The target was a Pyridoxamine 5'-phosphate oxidase Alr4036 family FMN-binding domain-containing protein from Betaproteobacteria.

Target sequence: MKIHLQTPEEIRPQIWKELGRASLDRHHEWRTPVLASADADGLPDARTVVLRQVDAVAGRLTFYTDSRSPKVAQLQAQASAMLVFWSARLSWQLRLRVACSVITSGPEVDALWQGVKQSAAAGDYLSPLPPGAVLPSGSGTADAAEVKVPAPTHSFAVLRAQVLQMDWLELSRDGHRRAQLSASTWEWLTP

Starting binder sequence: SPQDEEDAAHERKLRSNLRGARSKLENADELGLSEAKRNAVRYYIEMLEEMLEELAEEMAARRQ

The structures and outcomes that follow were all predicted by computation, and however plausible, none was verified by measurement.

## Variant 1: position 51

Predicted affinity for the target fell after p.Met51His. In the parent, here the starting design, Met51 on the binder's second helix lay against the target's Arg21 and Leu24. With histidine, the binder could not be placed reliably. A flexible, greasy side chain probably suited the leucine and the arginine's hydrocarbon stem better than a polar ring did.

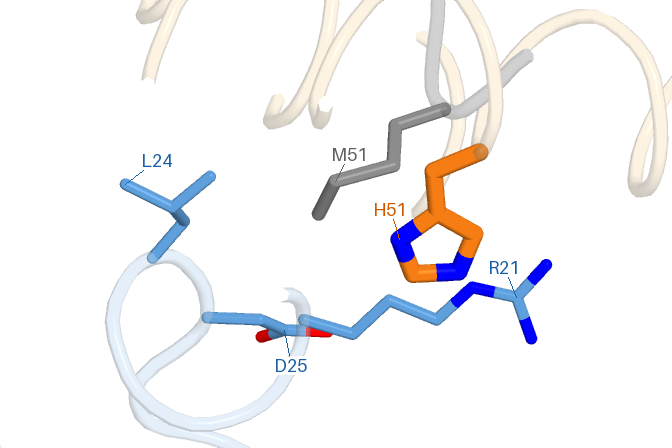
The p.Met51His substitution near target Arg21, Leu24 and Asp25, with the old side chain in gray, the new in orange and target residues in blue. In every panel, a dashed line is a polar contact in that particular model; some don't hold up in repeat predictions, and the text doesn't count them.

## Variant 2: position 6

Once p.Glu6Gln was introduced, the design became a weaker predicted binder. Glu6, on the first helix, had formed a salt bridge with the target's Arg26 and was hydrogen-bonded to its His27. The variant's position on the target was uncertain. Glutamine keeps the shape of glutamate without the charge, so the charge seemed to matter beside this target loop.

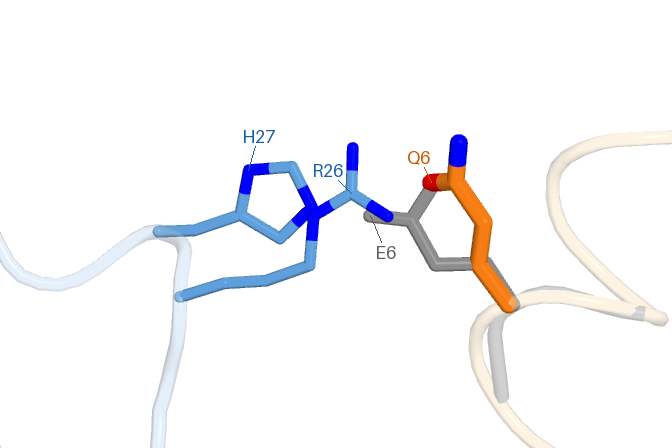
The p.Glu6Gln variant laid onto the parent's pose, with target Arg26 and His27.

## Variant 3: positions 37 and 44

When p.Lys37Glu and p.Tyr44Glu were introduced into the second helix, modelled binding stayed about the same. Position 37 made no lasting contact either way, and Glu44 met the target's Leu24 as tyrosine had.

Elsewhere, the binder's His10 gained a hydrogen bond to target Asp25 and contact with His27, and its Leu14 reached Asp25. Meanwhile, binder Glu6 lost its salt bridge and hydrogen bond, and Lys13 left target Leu24. These shifts may have cancelled out, and the parent was kept.

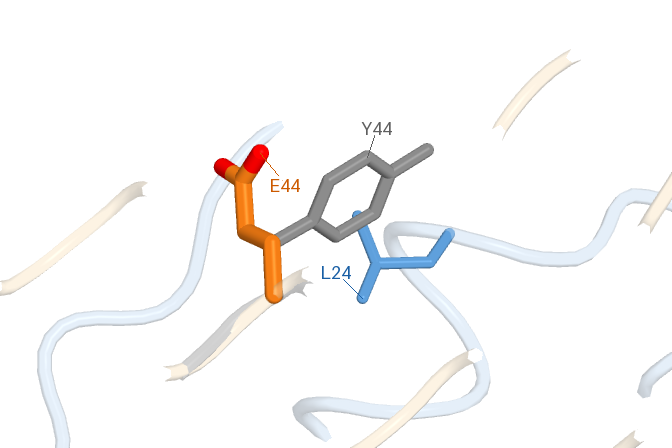
The p.Tyr44Glu substitution beside target Leu24, with the old binder laid onto the new pose.

## Variant 4: positions 13 and 41

With p.Lys13Arg and p.Val41Leu, the binder likely ranked below the parent. Lys13, on the first helix, had rested on the target's Leu24, close to the like charge of its Arg31. Val41, on the second, had no persistent contact. No dependable binding arrangement emerged. A bulkier positive group may have fitted poorly near Arg31, but either substitution could have been responsible.

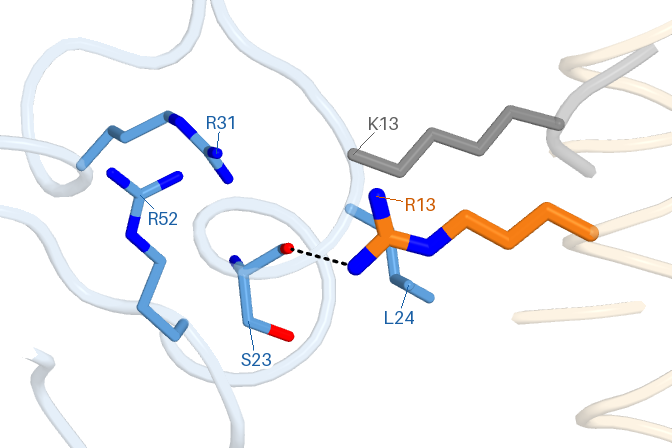
The p.Lys13Arg substitution with target Ser23, Leu24, Arg31 and Arg52.

## Variant 5: positions 17 and 37

Together, p.Asn17His and p.Lys37Arg likely made the binder far tighter than the parent. On the first helix, Asn17 had only grazed the target's Leu24, whereas histidine settled against it. On the second, Arg37 formed a salt bridge with target Asp55 and leaned on Val57, where lysine had found no stable partner.

A ring offers leucine a broader surface, and arginine's flat, charged tip pairs well with a carboxylate. Either or both could explain the gain, and both were carried into the new parent.

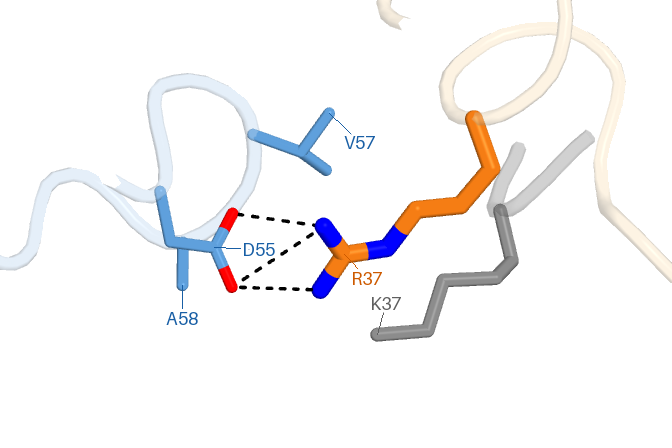
The p.Lys37Arg substitution with target Asp55, Val57 and Ala58.

## Variant 6: position 10

For predicted binding to the target, p.His10Phe was strongly beneficial. Both rings lay against the target's Asp25 from the first helix, so the contacts alone did not explain the gain. Perhaps phenylalanine covered that stretch of loop with less cost in shedding water. This variant became the parent.

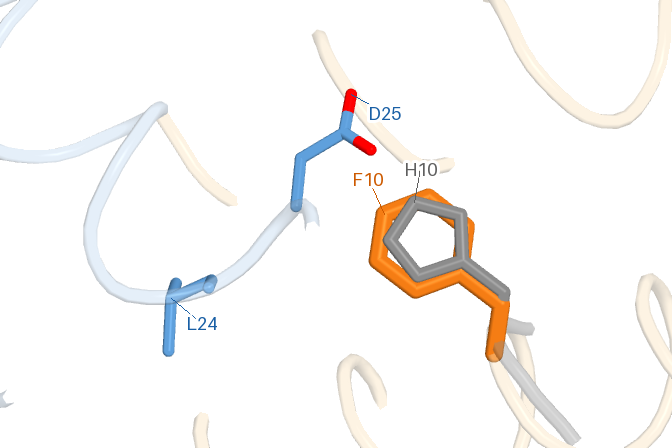
The p.His10Phe substitution with target Leu24 and Asp25.

## Variant 7: positions 10 and 54

Computed affinity dropped sharply after p.Phe10Ala and p.Glu54Asp. Alanine lost the contact that Phe10 had made with the target's Asp25, while Asp54, on the second helix, preserved the salt bridge to target Arg21. That made the missing ring the likelier cause, although the shorter acid might have contributed. Both were discarded.

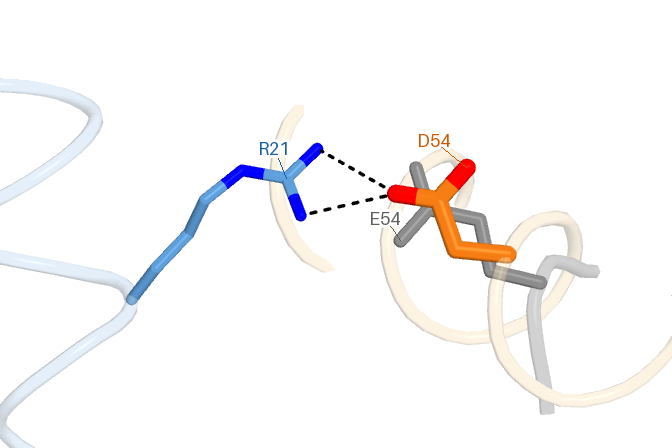
The p.Glu54Asp substitution beside target Arg21.

## Variant 8: positions 43 and 47

Once p.Tyr43Ile and p.Met47Leu were introduced into the second helix, the modelled binder was neither tighter nor weaker. Tyr43 had hydrogen-bonded to the backbone of target Pro13 and lain along target Lys17; isoleucine merely brushed target Val57. Leu47 retained methionine's contacts with target Gly20 and Arg21, but not Lys17.

The binder's Ala40 also took over from Arg37 against Val57, and its Leu48 met target Leu24. These nonpolar contacts may have offset the losses. The parent stayed.

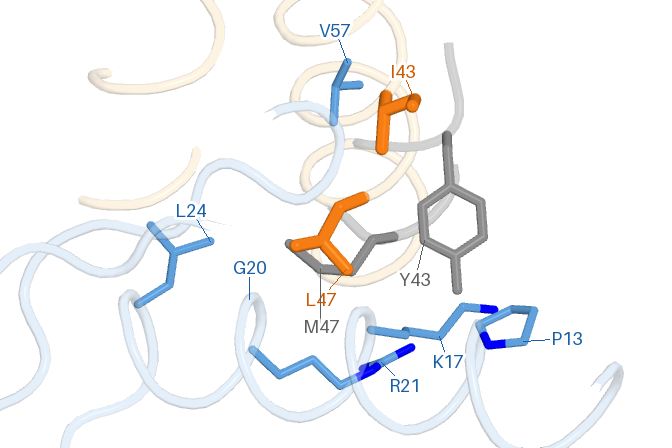
The p.Met47Leu and p.Tyr43Ile substitutions with target Pro13, Lys17, Gly20, Arg21, Leu24 and Val57.

## Variant 9: positions 43 and 50

When p.Tyr43Phe and p.Glu50Asp went in, expected binding stayed about level. Phe43 remained against the target's Lys17 but had no hydroxyl to offer the Pro13 backbone. Farther along the second helix, Glu50 had bridged to target Lys17 and Arg21, while the shorter aspartate reached only Lys17. The lost bonds appeared dispensable in this combination, and the parent was retained.

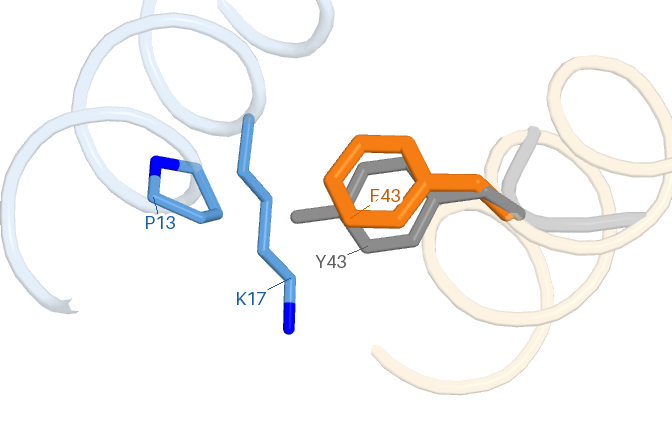
The p.Tyr43Phe substitution with target Pro13 and Lys17.

## Variant 10: position 6

With p.Glu6Arg, the binder was predicted to rank below the parent. The glutamate's salt bridge to target Arg26 and its contacts with His27 disappeared, leaving a positive charge close to Arg26. Repulsion may have played a part, but neutral glutamine had also fared worse, so losing the acid was the common thread.

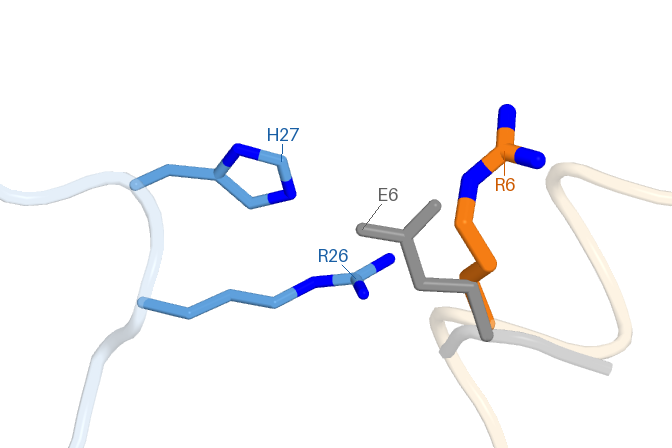
The p.Glu6Arg substitution with target Arg26 and His27.

## Variant 11: positions 39 and 43

The pair p.Asn39Ile and p.Tyr43Met likely made the binder tighter than the parent. Position 39, on the second helix, stayed clear of the target. Met43 gave up tyrosine's hydrogen bond and its contact with target Lys17, keeping only a light touch on target Pro13.

The contacts did not account for this improvement. Both new residues suit a helix better than those they replaced, so a steadier helix was one possibility. The pair was carried forward.

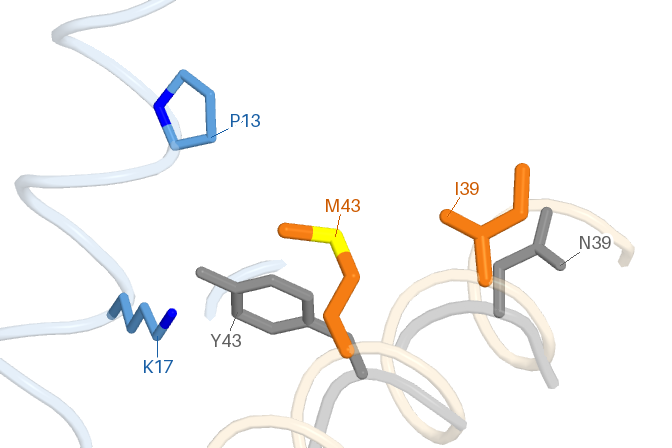
The p.Tyr43Met and p.Asn39Ile substitutions with target Pro13 and Lys17.

## Variant 12: position 10

For modelled binding, p.Phe10Gln was detrimental. Glutamine traded the ring's contact with target Asp25 for a hydrogen bond to the backbone of target Leu24. Such a bond must compete with water, and it apparently did not repay the loss of a broad nonpolar surface. That agreed with phenylalanine's earlier advantage over histidine.

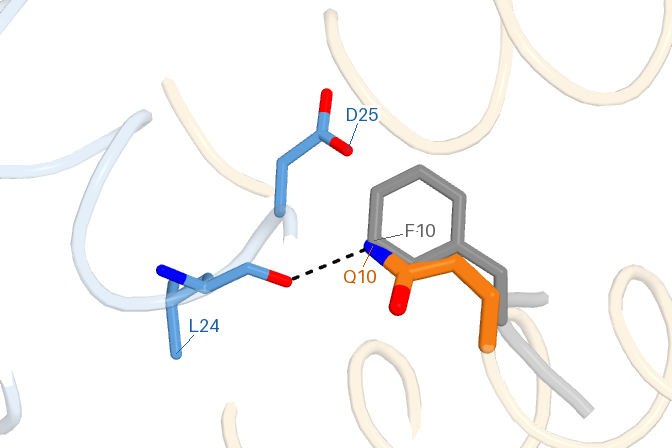
The p.Phe10Gln substitution with target Leu24 and Asp25.

## Variant 13: positions 4 and 58

Predicted affinity was essentially unchanged after p.Asp4Glu and p.Glu58Arg. These positions, early in the first helix and late in the second, had no sustained contact with the target before or after. That was probably why even a charge reversal was tolerated. Neither substitution was adopted.

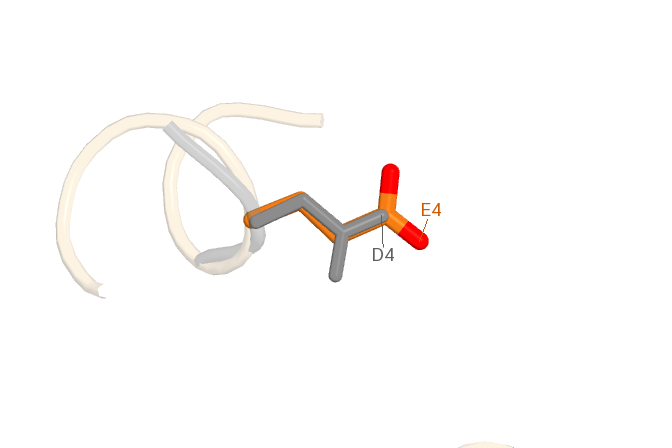
The p.Asp4Glu substitution, with no target residue close enough to be drawn.

## Variant 14: positions 13 and 48

Once p.Lys13Tyr and p.Leu48Met were introduced, the design became a far weaker binder in the model. In this parent, Lys13 both rested on the target's Leu24 and hydrogen-bonded to its backbone. Tyrosine kept the contact but lost the bond. On the second helix, Met48 engaged the same leucine, which Leu48 had only skimmed.

Even removing the positive charge near target Arg31 did not rescue the pair. Lysine's slender shape and backbone bond may have mattered, consistent with the earlier arginine variant, though position 13 was never changed alone.

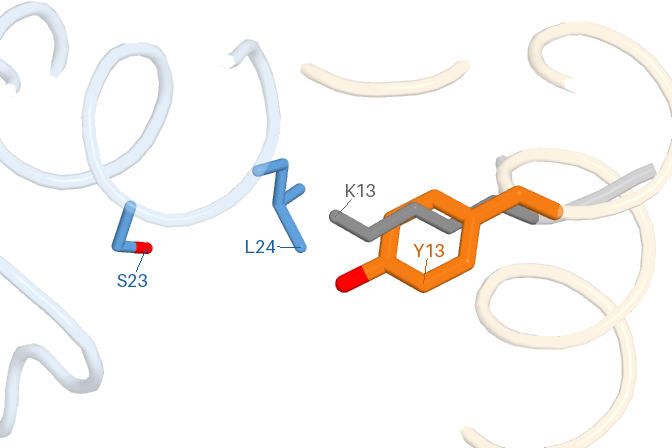
The p.Lys13Tyr substitution with target Ser23 and Leu24.

## Variant 15: positions 6 and 50

When p.Glu6Arg and p.Glu50Ser were introduced, computed binding weakened greatly. In this parent, Glu6 touched and hydrogen-bonded to target His27, while Glu50 formed salt bridges with target Lys17 and Arg21. The variant had no trustworthy placement. Arginine at position 6 had already been unfavorable alone, and a short, neutral serine facing positive charges plausibly added to the loss.

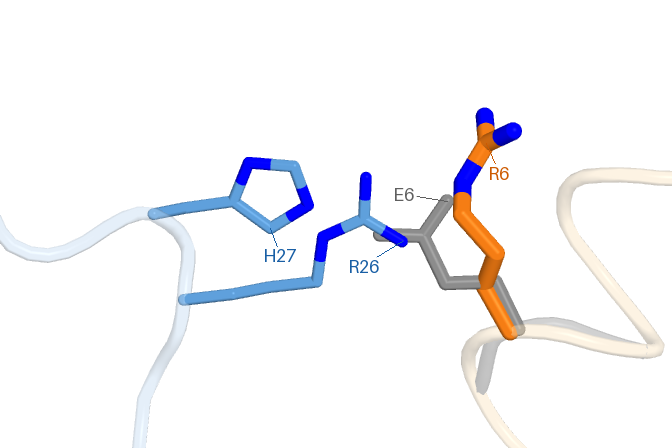
The p.Glu6Arg substitution with target Arg26 and His27, the variant laid onto the parent's pose.

## Variant 16: positions 10 and 50

With p.Phe10Gln and p.Glu50Trp, the binder likely ranked far below the parent. They removed the ring beside target Asp25 and the acid paired with target Lys17 and Arg21, and how the variant sat on the target was unclear. Glutamine alone had cost less, which suggested that bulky, uncharged tryptophan was also a poor fit.

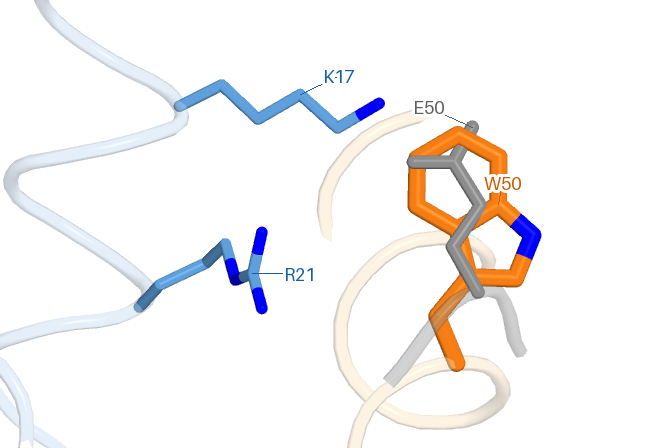
The p.Glu50Trp substitution with target Lys17 and Arg21.

## The design and its target

The best design was variant 11, which carried p.His10Phe, p.Asn17His, p.Lys37Arg, p.Asn39Ile and p.Tyr43Met. It was predicted to bind far better than the starting design, with a confidently modelled interface.

Final binder sequence: SPQDEEDAAFERKLRSHLRGARSKLENADELGLSEARRIAVRMYIEMLEEMLEELAEEMAARRQ

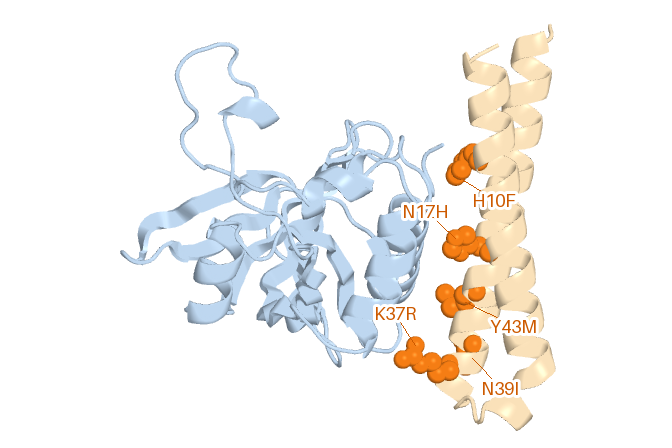
The whole final complex, with the target in pale blue, the binder in pale orange and side chains that differ from the start as orange spheres.

The predictions favored enclosing the target's Leu24 with the binder's Lys13, Leu14, His17 and Tyr44, with the lysine also bonding to its backbone. At the adjoining target loop, they favored a nonpolar ring at binder position 10 against Asp25, and glutamate at position 6 beside Arg26 and His27.

Along the target's helix, they favored nonpolar side chains at binder positions 47 and 51, against Gly20 and Arg21, and acids at 50 and 54 for the positive patch of Lys17 and Arg21. Arginine at binder position 37 supplied a further anchor at target Asp55 and Val57, although its benefit was never separated from that of His17. Binder position 43 did not appear to need its hydrogen bond.

The changes to avoid, on these predictions, were removing the acid at binder position 6, replacing Phe10 with a small or polar residue, and putting histidine at 51. On the less certain evidence of paired substitutions, so were enlarging Lys13 and giving up the negative charge at position 50.